# Side-chain recognition between a minibinder and a Variovorax DUF1795 protein

The target is a DUF1795 domain-containing protein from an unclassified Variovorax, and its sequence may represent a single domain.

Target sequence: MRFVFVCLLALLGACHSAPRVEARNFELNLAENWIDTEVRGEGVWSFISKEPLASLVISEHLVSVREGQIYAVAAGVVRERKKLERQVRGGRTIHFLDDSVRMNEDETSAEISYLGRIEGSDEYIHYIAYVSRFRIHGFWVSVETSDPQAASAVLATVLKGLKSKPS

The starting design was a 63-residue minibinder: MKNLEELKKYVKVKVLFDGSLVVFIQVGELLYPLDPDYKIEDLEEKVKEAKEEYEEYKEEENQ

Computed backbone of the complex, before any changes:
Amino acid sequence: MRFVFVCLLALLGACHSAPRVEARNFELNLAENWIDTEVRGEGVWSFISKEPLASLVISEHLVSVREGQIYAVAAGVVRERKKLERQVRGGRTIHFLDDSVRMNEDETSAEISYLGRIEGSDEYIHYIAYVSRFRIHGFWVSVETSDPQAASAVLATVLKGLKSKPS
Amino acid sequence: MKNLEELKKYVKVKVLFDGSLVVFIQVGELLYPLDPDYKIEDLEEKVKEAKEEYEEYKEEENQ
Repeated sequence: MRFVFVCLLALLGACHSAPRVEARNFELNLAENWIDTEVRGEGVWSFISKEPLASLVISEHLVSVREGQIYAVAAGVVRERKKLERQVRGGRTIHFLDDSVRMNEDETSAEISYLGRIEGSDEYIHYIAYVSRFRIHGFWVSVETSDPQAASAVLATVLKGLKSKPS
Repeated sequence: MKNLEELKKYVKVKVLFDGSLVVFIQVGELLYPLDPDYKIEDLEEKVKEAKEEYEEYKEEENQ
């Protein structure tokens, strides 16, 4: 029994491998500080970090988006996501900074981004998402910190682990 | 008219990351959005359109 108890503790502690997301069109290797919440939606992955105190949600939806509608869909995604941000925070003021919706040169994809500062709290959010002909995917982070750059720095570090898959 | 029960098997409801509840026709892995006010009598045509979109998706995936 003594040996089994020590082995059981070792097994519980041995799950330190860096988390990984295997999506259809990308893979993402996360640093060891991210803990998989095991909460699953189809095409949705969720993680938390204790240091820094943060939450990360990754999504991929394979959705038909007509080429003439890519910008409009991207603008709609931003609008609906911002609406949800306000709603879940009880209507507290959020200062959205560095908003952009940008088409690439050949107009085959749109990139969405914003940084949000929630007034009256130490919460910062950063959202980056992409809309293309057959895909909507995104990366959302919330960080509790006194540093206004923290959400952007956290998401920038996460995205260093991003690898696109070949079409 | 085709068997409506078979056509309805293509219809899915999903919650997207933005929190919206959206109705789709699913062909393979691809979601083809339906207007919120779609009509049942149009379902056969919409399934055909979704299958055509799926063929275009597969064609682009092979490039």

The target's site spans a strand surface bearing Val57, Ser59, Tyr127 and Trp140, a helix bearing Glu80 and Arg81, the stretch from His61 to Ser64, and loops carrying Arg24, Arg133 and Phe134. All structures and binding effects described here were computed, not measured in a laboratory. Each variant carried substitutions in the binder and was compared with the parent sequence, the best design up to that point.

## 1. Glu53→Gln

The Glu53→Gln variant was predicted to be a far weaker binder than the parent sequence. From the binder's second helix, Glu53 had hydrogen-bonded to target Ser64 and formed a salt bridge with target Arg133. The variant could not be placed reliably on the target. Glutamine preserves size and hydrogen-bonding capacity, so the missing negative charge was the likely cause.

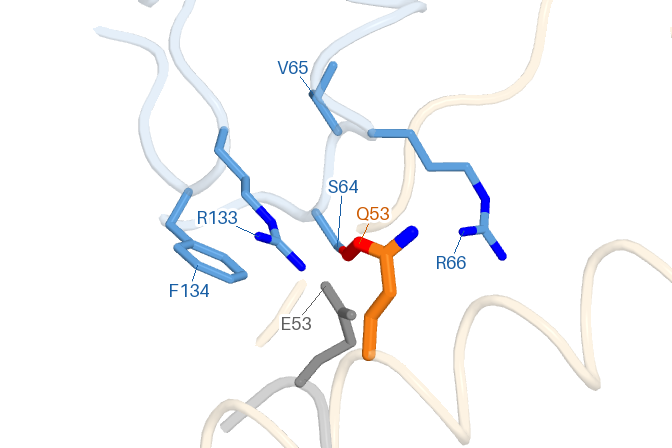
Glu53→Gln near target Ser64 and Arg133, with the old side chain gray, the new one orange and target residues blue. In every panel, a dashed line is a polar contact in that particular model; a bond that most other predictions lack is treated as absent in the text.

## 2. Asp18→Arg/Leu30→Val/Glu60→Gln

Once Asp18→Arg/Leu30→Val/Glu60→Gln was introduced, the predicted interaction weakened sharply. Loop residue Asp18 had grazed target Glu80, Arg81 and Leu84. Strand residue Leu30 had nestled against target Val63, Ser64 and Phe134, a ring also touched by the binder's Glu60. No dependable complex emerged, and the three effects could not be separated.

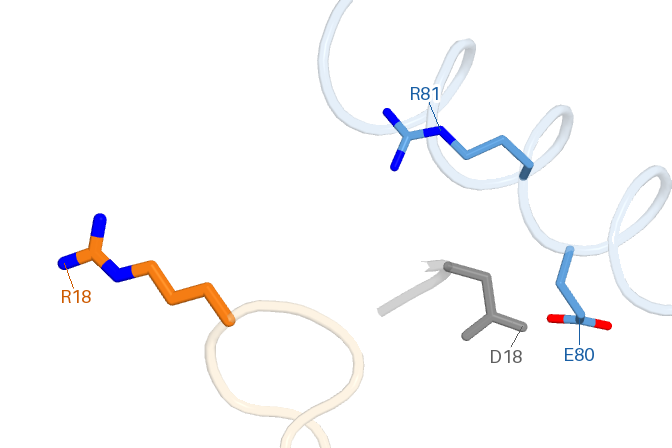
Asp18→Arg overlaid on the parent's pose, beside target Glu80 and Arg81.

## 3. Val22→Asn/Val23→Leu/Glu59→Lys

With Val22→Asn/Val23→Leu/Glu59→Lys introduced, the predicted affinity rose. These loop, strand and helix positions made no lasting target contact before or after, and binder Glu56 lost its salt bridge with target Arg133, so the contacts did not explain the gain. All three substitutions entered the parent sequence.

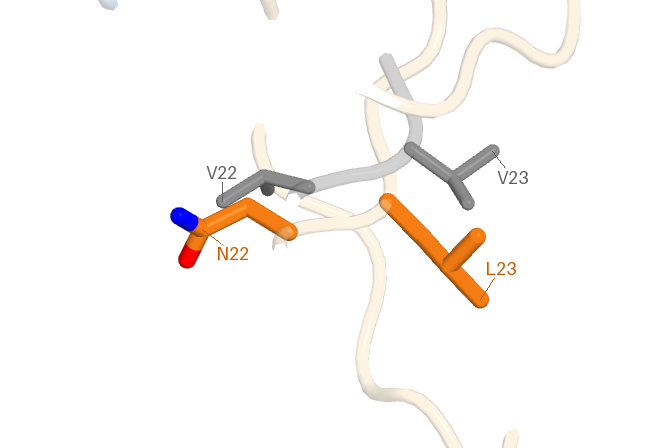
Val22→Asn and Val23→Leu, with no target residue near enough to draw.

## 4. Tyr57→Gly

For Tyr57→Gly, the computed binding verdict was strongly unfavorable. Tyr57 had rested against target Phe134, and without it the binding mode became uncertain. Glycine removes the aromatic contact and tends to destabilize helices, either of which could have contributed.

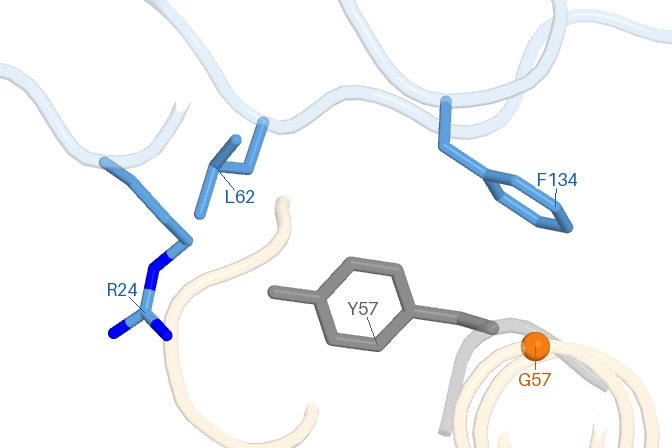
Tyr57→Gly overlaid on the parent's pose, near target Arg24, Leu62 and Phe134.

## 5. Leu16→Asn/Phe17→Glu/Phe24→Val

The Leu16→Asn/Phe17→Glu/Phe24→Val change greatly hurt predicted binding. Leu16 had touched target His61, and Phe24 target Val63. Loop residue Phe17 had lain among target Val57, Ser59, Arg81, Tyr127 and Trp140, its backbone hydrogen-bonded to His61 and Arg81. No reliable arrangement remained, plausibly because all three substitutions removed nonpolar surface.

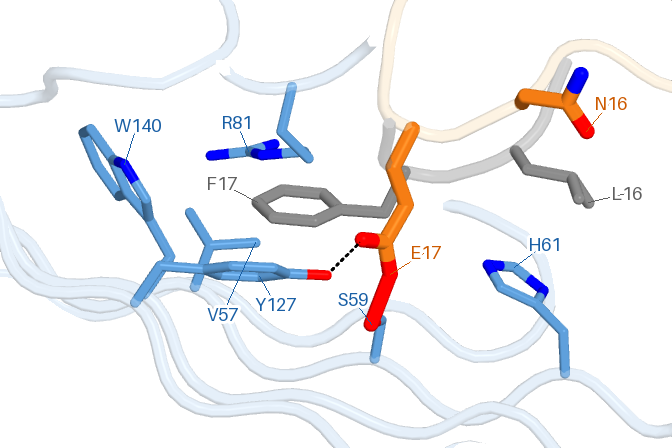
Phe17→Glu and Leu16→Asn among target Val57, His61, Arg81, Tyr127 and Trp140.

## 6. Phe17→Gln/Glu29→Tyr/Leu31→Phe

The Phe17→Gln/Glu29→Tyr/Leu31→Phe variant was modelled as a much weaker binder. Besides removing the Phe17 ring, it eliminated the charge with which Glu29 had paired with target Arg24. It also enlarged Leu31, which had touched target Val63 while its backbone hydrogen-bonded to that of target Leu62 and Ser64. The complex was too uncertain to assign the loss.

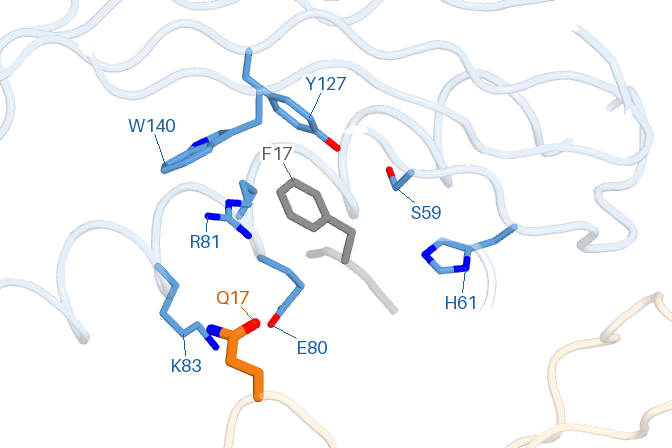
Phe17→Gln overlaid on the parent's pose, near target Ser59, Arg81, Tyr127 and Trp140.

## 7. Leu16→Asn/Asp18→Phe/Pro33→Tyr

Once Leu16→Asn/Asp18→Phe/Pro33→Tyr was introduced, the computed interaction weakened greatly. In this parent, Leu16 had met target His61, Asp18 had lain against target Val77, Glu80 and Arg81, and Pro33 against target Val63 and Ser64. The variant found no convincing placement. Crowding by the new rings was possible, but no substitution was isolated.

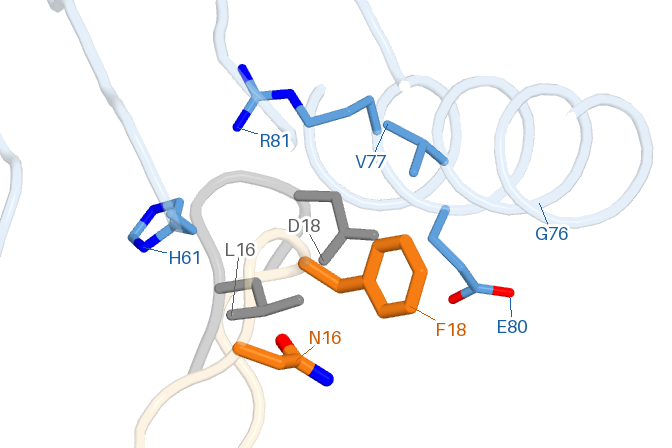
Asp18→Phe and Leu16→Asn near target His61, Val77, Glu80 and Arg81.

## 8. Leu31→Ile

With Leu31→Ile introduced, the predicted affinity fell steeply. Leu31 had paired its strand backbone with target Leu62 and Ser64, whereas the isomer gave no trustworthy complex. Isoleucine is similarly hydrophobic but branches nearer the backbone, suggesting that shape mattered beside target Val63.

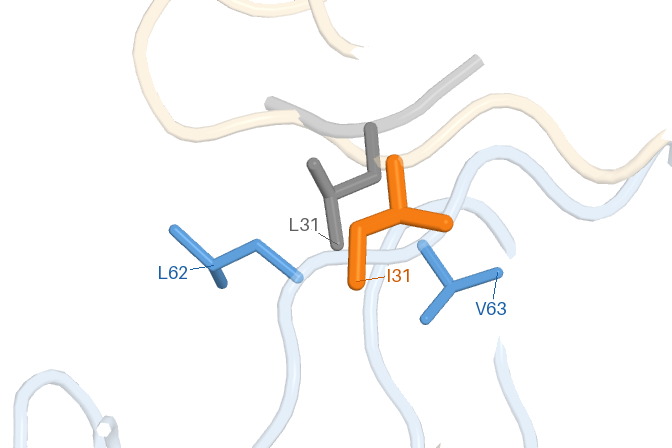
Leu31→Ile beside target Leu62 and Val63.

## 9. Glu53→Phe/Glu60→Tyr/Glu61→Phe

For Glu53→Phe/Glu60→Tyr/Glu61→Phe, the predicted verdict was heavily unfavorable. Glu53 and Glu61 had formed salt bridges with target Arg133 and Arg24, respectively, while Glu60 had touched target Phe134. Aromatic rings cannot replace those ion pairs, which may explain why no clear binding mode appeared.

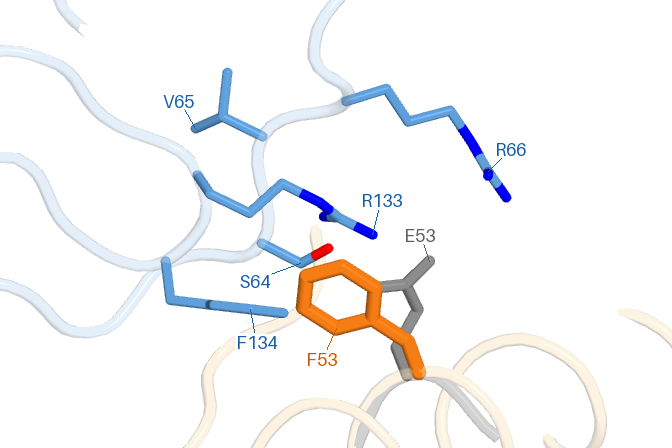
Glu53→Phe overlaid on the parent's pose, near target Ser64, Arg133 and Phe134.

## 10. Glu53→His/Glu60→Val/Glu61→Ile

The Glu53→His/Glu60→Val/Glu61→Ile change severely hurt computed binding. The same helical glutamates gave way to side chains smaller than those of variant 9, yet the binder's placement was again unresolved. Lost charge opposite target Arg133 and Arg24 offered a common explanation, although variant 1 showed that altering Glu53 alone could suffice.

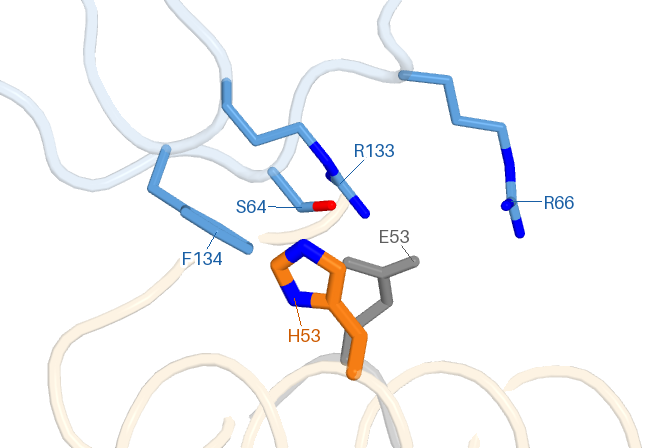
Glu53→His overlaid on the parent's pose, near target Ser64 and Arg133.

## 11. Leu30→Ala

The Leu30→Ala variant was expected to bind far more weakly than the parent sequence. Leu30 had spanned target Val63, Ser64 and Phe134, and its truncation left no credible complex. A methyl group was probably too short to fill that space, as valine may have been in variant 2.

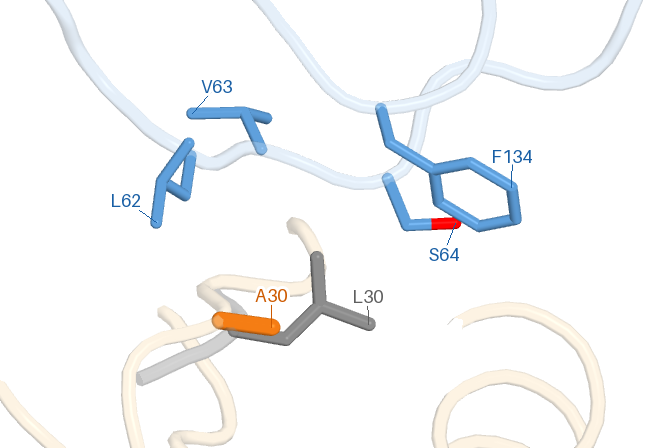
Leu30→Ala overlaid on the parent's pose, near target Val63, Ser64 and Phe134.

## 12. Phe17→Leu

Once Phe17→Leu was introduced, the predicted interaction weakened. Leucine still touched target Ser59 and Tyr127, reached Gly138 and kept the backbone hydrogen bond to Arg81. It lost the ring's packing against target Val57, Arg81 and Trp140, and the backbone bond to His61. A smaller aliphatic group apparently filled this pocket only partly.

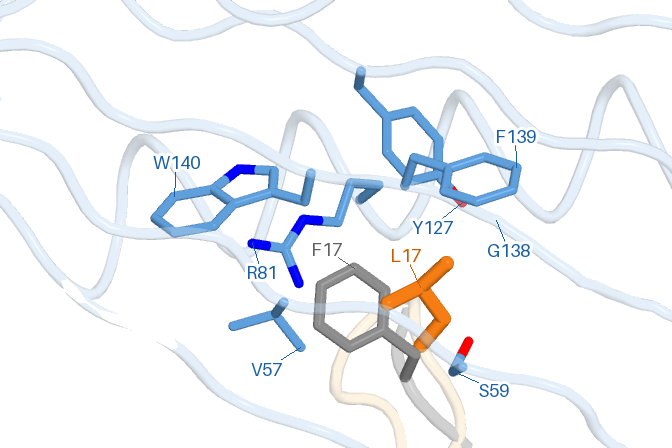
Phe17→Leu among target Val57, Ser59, Tyr127, Gly138 and Trp140.

## 13. Asp18→Arg

With Asp18→Arg introduced alone, the modelled affinity fell. Position 18 left target Val77, Glu80 and Arg81 for Val57 and Trp140. Binder Phe17 lost those latter two partners and its backbone bond to target His61, shifting toward target Val77 and Ile136. The long arginine seemed to displace the ring from its pocket.

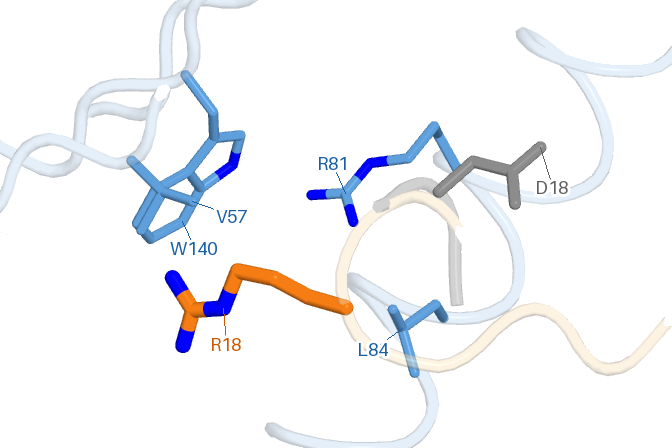
Asp18→Arg with the parent overlaid on the new pose, near target Val57, Arg81 and Trp140.

## 14. Leu31→Glu

For Leu31→Glu, the computed verdict was deeply unfavorable. A carboxylate replaced the hydrocarbon that had met target Val63, and no well-defined complex formed. Together with variant 8, this suggested that the strand pairing depended on a side chain both nonpolar and suitably shaped.

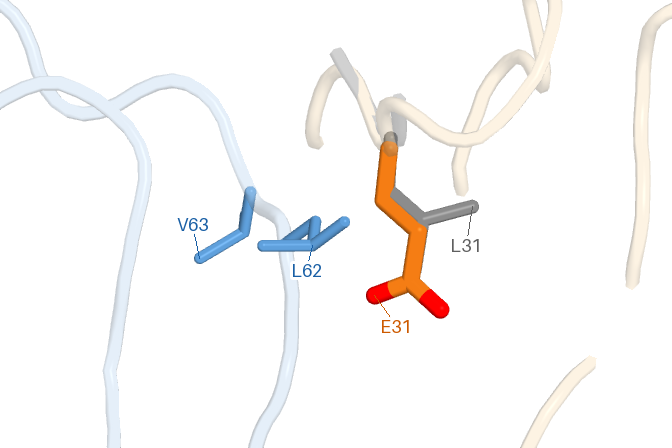
Leu31→Glu beside target Leu62 and Val63.

## 15. Leu16→Ala/Glu56→Asp/Tyr57→Trp

The Leu16→Ala/Glu56→Asp/Tyr57→Trp change badly hurt predicted binding. Asp56 traded contact with target Phe134 for a salt bridge with target Arg133, and Trp57 touched target Leu62 as well as Phe134. However, Ala16 lost target His61, while binder Phe17 lost target Val57, Ser59 and its backbone bond to His61. The loop's disturbance may have outweighed the added helix contacts, though no single substitution could be blamed.

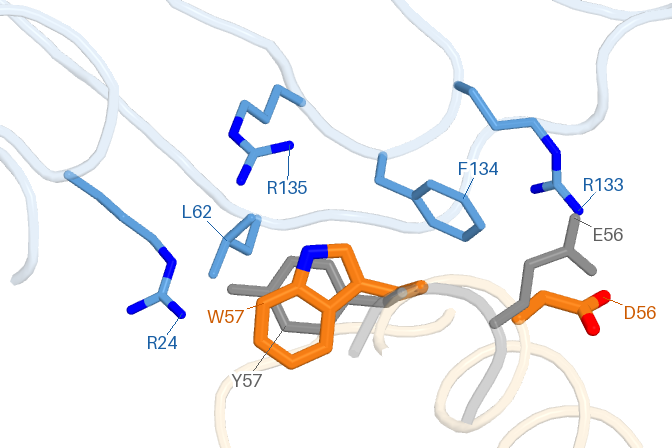
Tyr57→Trp and Glu56→Asp near target Leu62, Arg133 and Phe134.

## 16. Phe17→Glu

The Phe17→Glu variant was predicted to be a far weaker binder. Glutamate hydrogen-bonded to target Ser59 and Tyr127 and kept the backbone bond to Arg81, but lost Val57, Trp140 and the bond to His61. The new polar contacts apparently could not repay the loss of the ring and the cost of partly burying a charge.

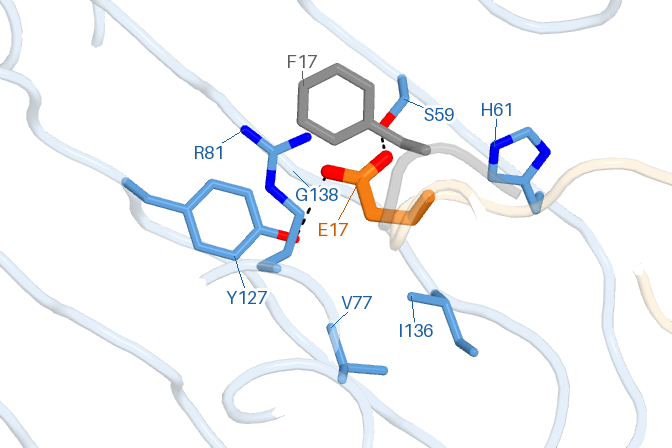
Phe17→Glu near target Ser59, His61, Arg81 and Tyr127.

## 17. Ser20→Val

Once Ser20→Val was introduced, the predicted interaction strengthened. Serine had only brushed target Glu80, whereas valine settled against it. Binder Asp18 left target Val77 and Glu80, touched Ile136 and hydrogen-bonded to Ser59 and Tyr127, as binder Phe17 lost contact with Tyr127. The loop's new arrangement may have satisfied the target's hydroxyls while keeping the ring against Trp140. Val20 was carried forward.

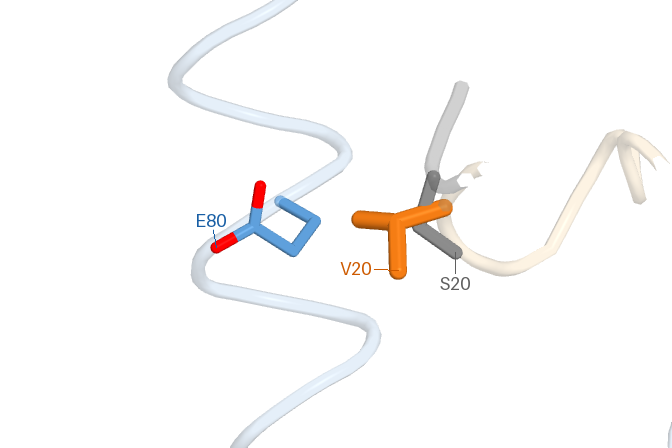
Ser20→Val beside target Glu80.

## 18. Tyr38→Phe

With Tyr38→Phe introduced, the computed affinity rose. Neither residue at this loop position contacted the target persistently, and binder Val20 lost its contact with target Glu80. The contacts therefore offered no explanation, although removing the hydroxyl may have acted within the binder's fold. Phe38 was retained.

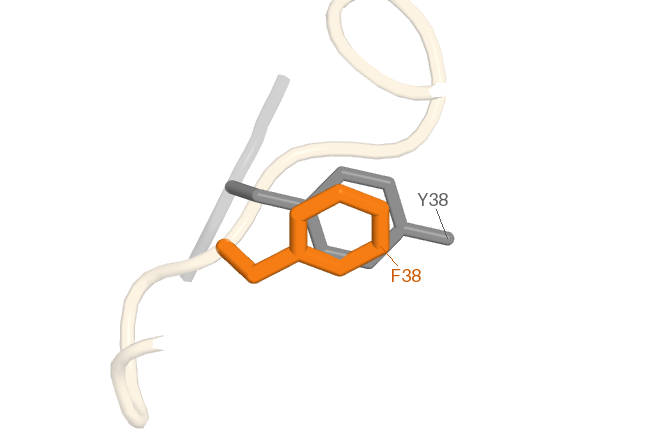
Tyr38→Phe, with no target residue near enough to draw.

## What the target wants from a binder

The best design combined Ser20→Val/Val22→Asn/Val23→Leu/Tyr38→Phe/Glu59→Lys. It formed a confidently modelled interface and was predicted to bind far better than the starting design.

Final sequence: MKNLEELKKYVKVKVLFDGVLNLFIQVGELLYPLDPDFKIEDLEEKVKEAKEEYEEYKKEENQ

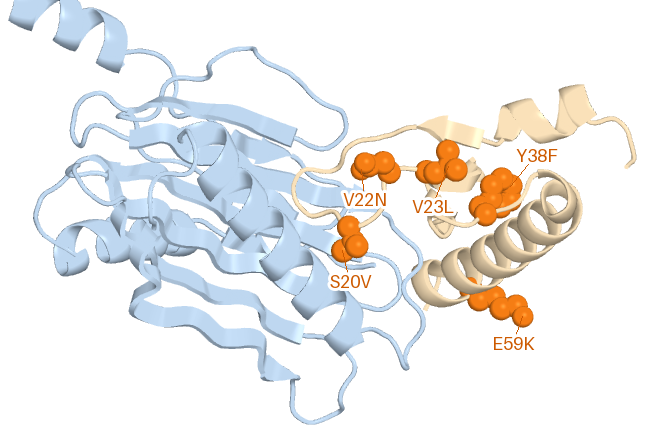
The final complex, with the target pale blue, the binder pale orange and substituted side chains as orange spheres.

In the binder's loop, the predictions favored an aromatic Phe17 against target Val57, Arg81 and Trp140. Beside it, they favored a short, acidic Asp18, ultimately bonded to target Ser59 and Tyr127, and a nonpolar Val20, ultimately against target Gly76 and Val77. On the strand, they favored leucines at 30 and 31, where the binder followed target Leu62 through Ser64. On the helix, they favored a negative Glu53 opposite target Arg133 and a bulky Tyr57 against target Phe134. The binder's Lys14, Glu29 and Glu61 added salt bridges to target Glu42 and Arg24, but were never tested alone.

The predictions disfavored a smaller or charged residue at binder position 17, arginine at 18, shortening Leu30, β-branching or charge at 31, neutralizing Glu53, and glycine at 57. The predicted gains all came from positions at the edge of the interface or away from it, with these central side chains preserved.